An arginine in a surface loop of hydroxyquinol 1,2-dioxygenase offers a binder both a positive charge and a long stem to lean against. This enzyme is the target of an 85-residue minibinder. The structures and the effects of each edit described here come from computer prediction, not from measurement.

Target sequence: MQQTYLASLDNYRKGSIEIIKGQAGHYAMSNVFEVASHAAPYEKVVVGKNLKYVIETLRAEGVSPWFSASHDEFAVAIDGEIDVHFIKPSDGPLVGEETEGSVILEGEPSGQKMGFVRLRRGHQALLPAGAAYRFEARKTGVLLVQTIAGAASVEKWAQICIQ

Starting binder sequence: HKKKRQFLVYVLNIEKIPNGYRATFMIIDLDRKETHVREADIDGSIKVGTLTFKVDGVDVPIDDVVIDDDGEITVDPEVTVDDNN

Backbone model:
Amino acid sequence: MQQTYLASLDNYRKGSIEIIKGQAGHYAMSNVFEVASHAAPYEKVVVGKNLKYVIETLRAEGVSPWFSASHDEFAVAIDGEIDVHFIKPSDGPLVGEETEGSVILEGEPSGQKMGFVRLRRGHQALLPAGAAYRFEARKTGVLLVQTIAGAASVEKWAQICIQ
Amino acid sequence: HKKKRQFLVYVLNIEKIPNGYRATFMIIDLDRKETHVREADIDGSIKVGTLTFKVDGVDVPIDDVVIDDDGEITVDPEVTVDDNN
Repeated sequence: MQQTYLASLDNYRKGSIEIIKGQAGHYAMSNVFEVASHAAPYEKVVVGKNLKYVIETLRAEGVSPWFSASHDEFAVAIDGEIDVHFIKPSDGPLVGEETEGSVILEGEPSGQKMGFVRLRRGHQALLPAGAAYRFEARKTGVLLVQTIAGAASVEKWAQICIQ
Repeated sequence: HKKKRQFLVYVLNIEKIPNGYRATFMIIDLDRKETHVREADIDGSIKVGTLTFKVDGVDVPIDDVVIDDDGEITVDPEVTVDDNN
């Protein structure tokens, strides 16, 4: 008993939004690559939502701000070649324990540089709780980040979710 | 020869039904750059590790499905399959 909910790409190139069972807390966008292509670099745009749990798409171009979260996040490169750089902070937590989602840091935090991971299509990296991380696109591409919605998360379906 | 197809799978909704769960999945086709939404009923009495969706003629298996006591379903998002085109 399977049924198909097609998030189709038509001749317009614009992605569509599928709201699951009429509930705005559960949706998917039809083309996560197209969404990233129209977003600002490293803007974290929600393309899949299951209540507070979200899948964000990011166009990886150039160097991102530093981010940190109080919980684990997972990044997957789906296009391009992206380095993820890590710092282990030296001066205690960068983000409060109860803050949901990632926070954009004002600059490079003090701490020990822990190197980088190079992601190509299909490669995944853990973004550990409490670490600071930054993306650097070696080749412009697209990342997906599995996380909890927070202040850095952008919902392009905001007019429906708000009212 | 064979080529590999890559998908990402995420759970978007879970609904309890009389004999199990009705789950909605987001399936991202990394090769075609498309997103699909699929729904399946998961029988509470049946092994869950064999859930498969057909996407553009390719069978996309979802393994390691875990259903917790609150009825939440988690899956490993990465799926790689052979496609005999």

That arginine is the target's Arg121, which meets the binder's Gln6, Leu30 and Asp31. The binder's first three strands spread over the neighboring surface. Every edit is made in the binder, and each variant is compared with the baseline, the best design so far.

Suppose L8Y/E78V were present. Would the design become a poorer binder? No, it is predicted to be a far better one. In the first strand, Leu8 rests on the target's Val76, while Tyr8 also reaches Ile55 and Leu144 and hydrogen-bonds to Gln146. In the eighth strand, Glu78 only grazes the target's Gly122 and Gln124, whereas Val78 settles against them. A larger ring and the loss of a charge plausibly improve the fit, though neither edit can be credited alone. Both enter the baseline.

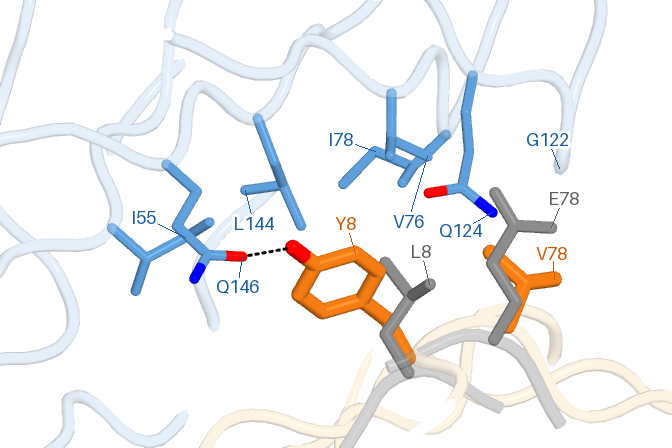
L8Y/E78V near the target's Ile55, Val76, Gly122, Gln124, Leu144 and Gln146, with old side chains gray, new ones orange and target residues blue. Only one of the repeated predictions is pictured each time, with dashes for its possible hydrogen bonds; the description keeps to bonds found in a majority of the models.

Suppose someone swapped in Q6A/Y10H. Would that be an upgrade? No, the prediction is a steep downgrade. Ala6 cannot make the hydrogen bond from Gln6 to the target's Arg121. His10 keeps the target's Ile55 and Gln146 but loses the tyrosine's backbone hydrogen bonds to Tyr53 and Val54, and the binder shifts. Either first-strand edit could be responsible.

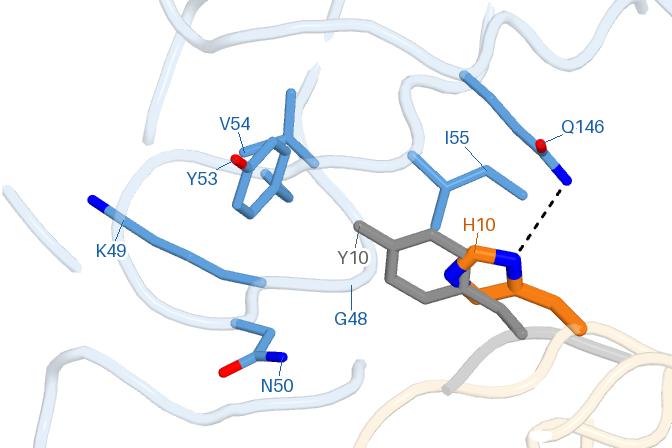
Y10H beside the target's Tyr53, Val54, Ile55 and Gln146.

Does G71D damage binding? It doesn't; predicted binding improves. Neither glycine nor aspartate at this seventh-strand position makes steady contact with the target, so the contacts do not explain the gain. Asp71 joins the baseline.

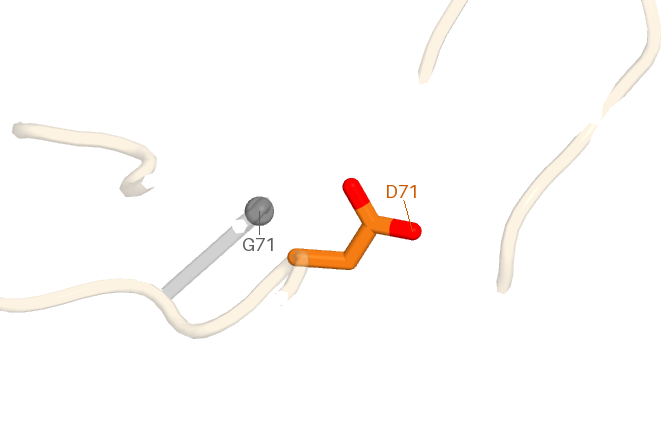
G71D, with no target residue close enough to draw.

How would you describe the impact of K33L? Strongly negative, most likely. Lys33, in the third strand, lies against the target's Phe33, and with leucine the binder can no longer be placed reliably. Lysine's long, flexible stem and charged tip may suit this spot in a way that a branched hydrocarbon cannot.

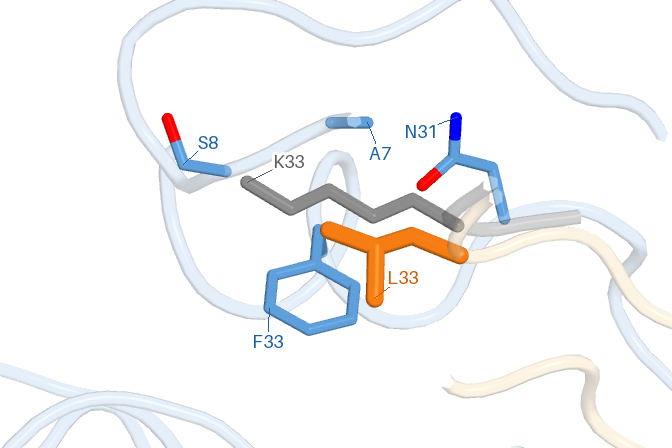
K33L near the target's Asn31 and Phe33.

What is your verdict on L12M: a help, a hindrance, or neither? A major hindrance, by prediction. Leu12, in the first strand, touches the target's Ile20, Ala28 and Gly48. Methionine keeps the backbone hydrogen bond to the target's His26 but leaves Ile20 and extends to Tyr27 and Lys49. Leucine's compact shape may simply fit better.

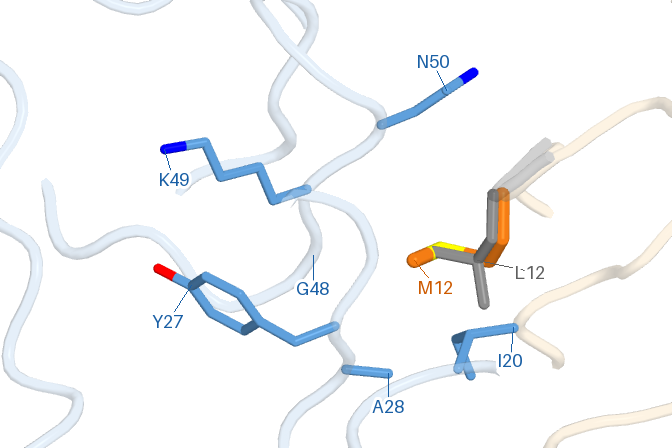
L12M among the target's Ile20, Tyr27, Ala28, Gly48 and Lys49.

Does Y10L affect how the binder binds? It seems to: modelled binding weakens sharply. Leu10 still touches the target's Ile55 and Gln146 but gives up Tyr53 and Val54. The binder's Tyr8 also loses its hold on Ile55, Leu144 and Gln146, which suggests that a smaller residue at position 10 unsettles its neighbor.

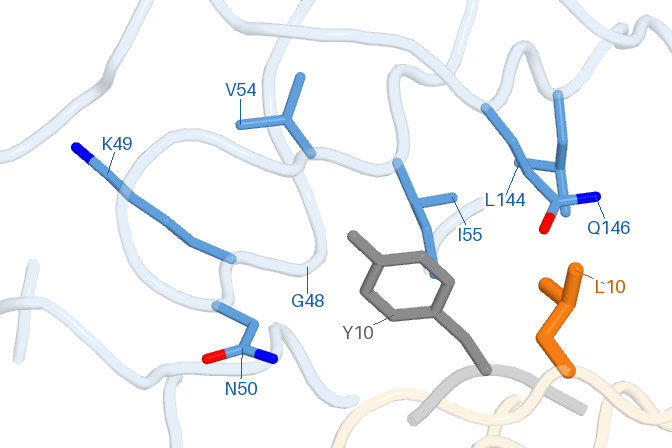
Y10L near the target's Val54, Ile55, Leu144 and Gln146.

Suppose V11I/L30A were present. Would binding be poorer? No, it is expected to be about as good as before. Ile11 lacks the backbone hydrogen bond that Val11 makes to the target's Asn50. In the binder's loop, Ala30 loses leucine's contact with the target's Ile78 and only brushes Arg121. New contacts from the binder's Gln6 and Tyr8 may compensate. The baseline stays as it is.

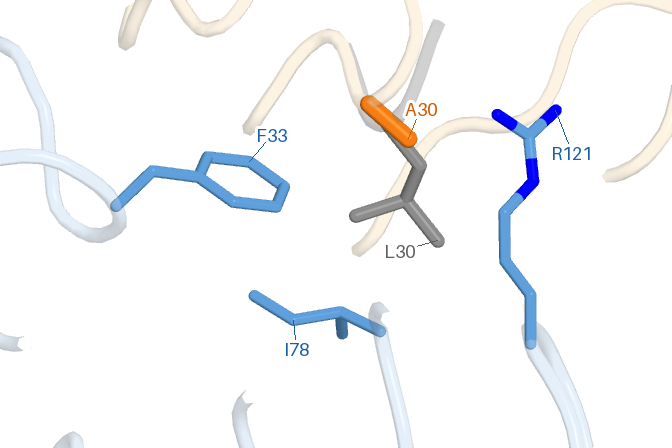
L30A beside the target's Phe33, Ile78 and Arg121.

Would swapping in L30M be an upgrade? No, a large predicted downgrade. Met30 keeps the target's Ile78 and Arg121 and adds Gly122, but the binder's Thr35 loses Met29 and its Val78 loses Val76. Since alanine is tolerated here, at least alongside V11I, the trouble may be that a longer side chain displaces other parts of the interface.

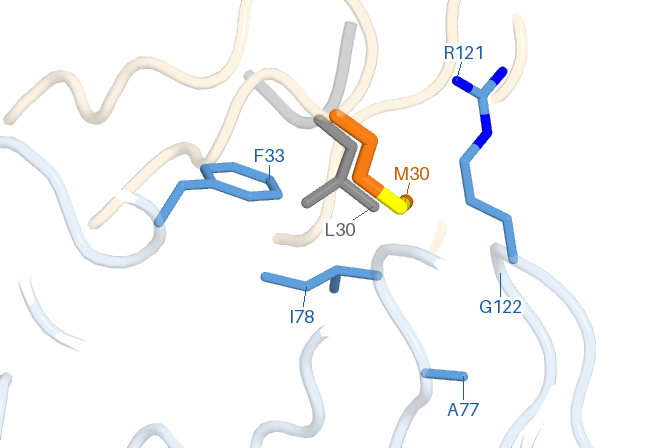
L30M near the target's Ile78, Arg121 and Gly122.

Does K33T/E39D damage binding? It does; predicted binding suffers badly. In the baseline's third strand, Lys33 leans on the target's Phe33 and Glu39 forms a salt bridge with Lys21. With both shortened, no dependable binding arrangement emerges. Lost reach is a plausible cause, but the two edits cannot be separated.

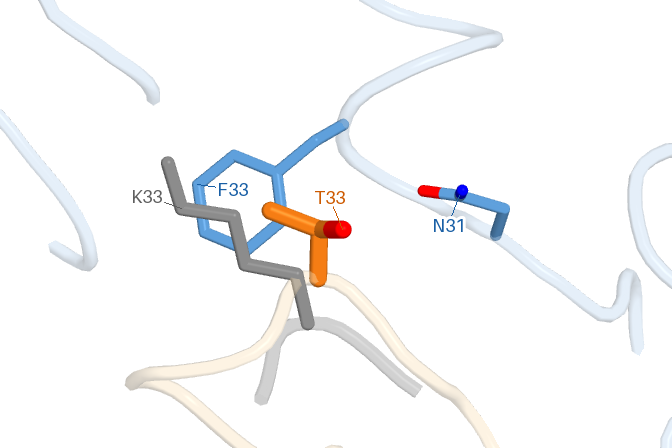
K33T near the target's Asn31 and Phe33.

What impact would you expect from R22K? A negative one, most likely. Arg22, in the second strand, sits close to the target's Lys21, another positive charge, while Lys22 hardly meets it. Easing that repulsion might seem helpful, so this contact does not account for the loss.

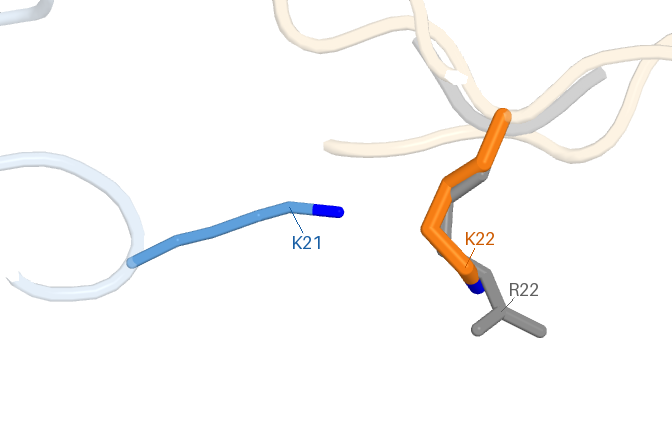
R22K beside the target's Lys21.

Is Y10F a help, a hindrance, or neither? A help, according to the prediction. Without the hydroxyl, the hydrogen bonds to the backbone of the target's Tyr53 and Val54 disappear. Yet Phe10 nestles against Gly48, Lys49, Asn50 and Tyr53 as well as Val54, Ile55 and Gln146. Taken with the leucine and histidine variants, this suggests that the pocket values a large, nonpolar ring more than a polar group. Phe10 is carried into the baseline.

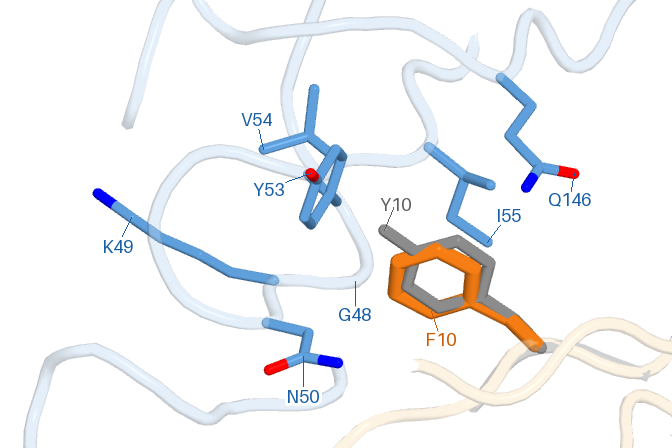
Y10F among the target's Gly48, Lys49, Asn50, Tyr53, Val54, Ile55 and Gln146.

Does I28K affect binding? It seems to: computed binding weakens greatly. Ile28, in the second strand, rests on the target's Val32, and with lysine the model finds no trustworthy placement for the binder. Burying a charge against a hydrophobic patch is usually costly, and that probably applies here.

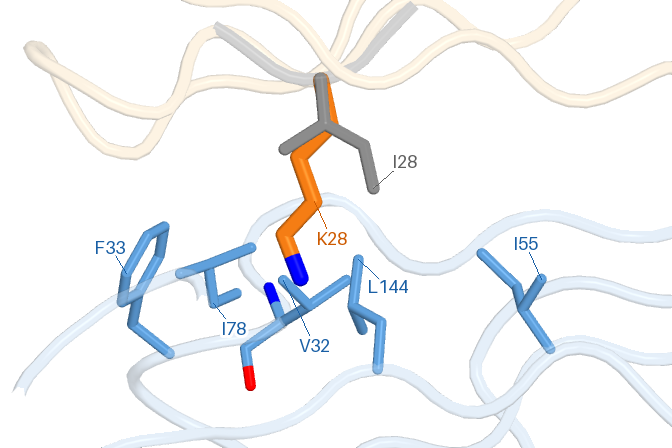
I28K, laid onto the earlier design's pose, near the target's Val32, Phe33, Ile55, Ile78 and Leu144.

Suppose L12M/E34K were present. Would the design be a poorer binder? Yes, a poorer one is predicted. Met12 again trades the target's Ile20 for Tyr27. Position 34, in the third strand, only skims the target's Ser30 with either charge. The contacts point toward methionine, but this pair cannot establish that.

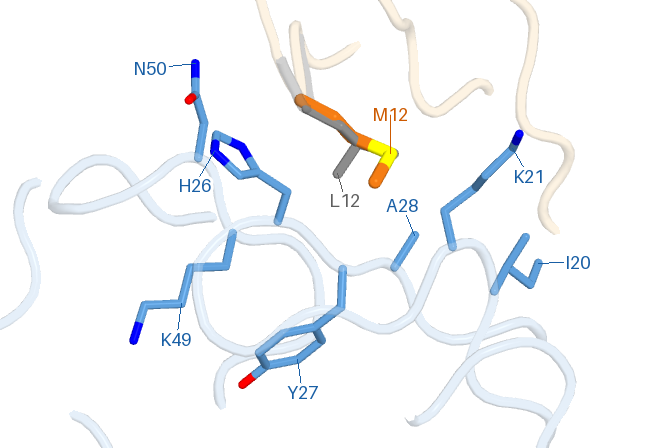
L12M near the target's Ile20, His26, Tyr27 and Ala28.

Would L12M alone be an upgrade, now that the baseline has Phe10? No, the prediction is a downgrade. This time Met12 retains the target's Ile20 while adding Tyr27 and Lys49, and the binder's Leu30 loses its backbone hydrogen bond to Arg121. Losing Ile20 therefore cannot be the whole explanation. Methionine reaches Tyr27 in every variant, so its extra length may be the common problem.

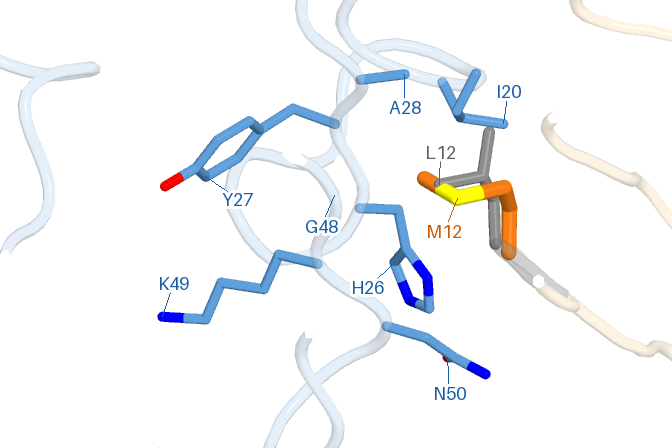
L12M among the target's Ile20, Tyr27, Ala28 and Lys49.

Does H1G damage binding? It doesn't; predicted binding is stable. The binder's first residue has no lasting contact with the target as either histidine or glycine. The baseline keeps His1.

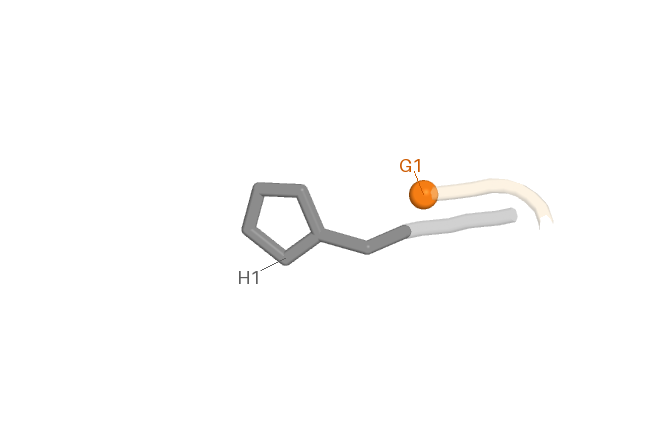
H1G, with no target residue near enough to be shown.

How would you describe the impact of V78L? Very negative, most likely. Val78 fits against the target's Val76, Gly122 and Gln124, whereas Leu78 just grazes Gly122. The binder shifts, and its Tyr8 lets go of Ile55, Leu144 and Gln146. The space seems sized for valine, with leucine perhaps levering the binder out of position.

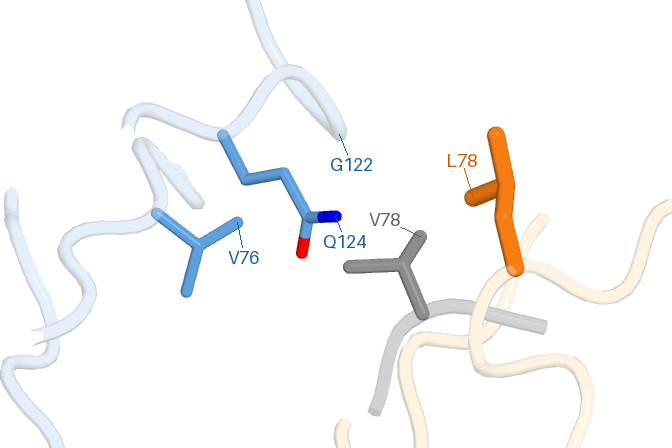
V78L beside the target's Val76, Gly122 and Gln124.

The best design overall carries L8Y/Y10F/G71D/E78V. It is predicted to bind far better than the starting design, with a confidently modelled interface.

Final binder sequence: HKKKRQFYVFVLNIEKIPNGYRATFMIIDLDRKETHVREADIDGSIKVGTLTFKVDGVDVPIDDVVIDDDDEITVDPVVTVDDNN

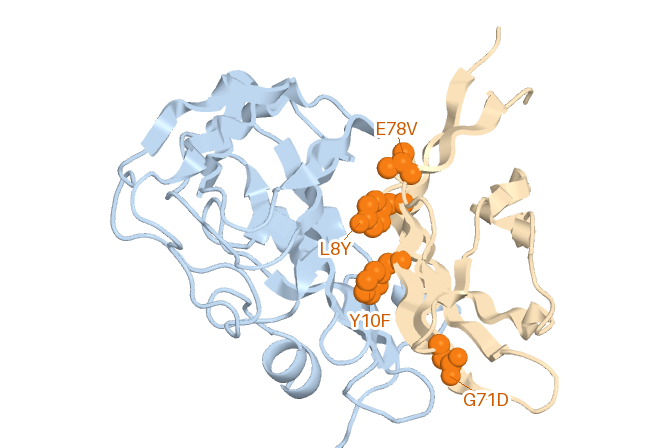
The whole final complex, with the target pale blue, the binder pale orange and the side chains that differ from the start as orange spheres.

What does this target want from a binder? The predictions favor a first strand bearing aromatic rings: Tyr8 over the target's Ile55, Val76 and Leu144, with a hydrogen bond to Gln146, and Phe10 in the pocket lined by Gly48, Tyr53 and Ile55. Around them they favor closely sized hydrophobic residues, with the binder's Leu12 against Ile20 and Ala28, its Ile28 against Val32, and its Val78 against Val76, Gly122 and Gln124.

They also favor keeping the binder's Lys33 along the target's Phe33, and Arg22 and Asp71 for reasons the contacts leave open. Salt bridges from the binder's Asp31 to Arg121, and from its Glu15 and Glu39 to Lys21, complete the modelled interface, though none is tested alone.

The predictions argue against a smaller residue at binder position 10, a charge at 28, a shorter side chain at 33, methionine at 12 or 30, and leucine at 78. Even between similar hydrophobic residues, shape appears to matter more than the number of neighbors touched.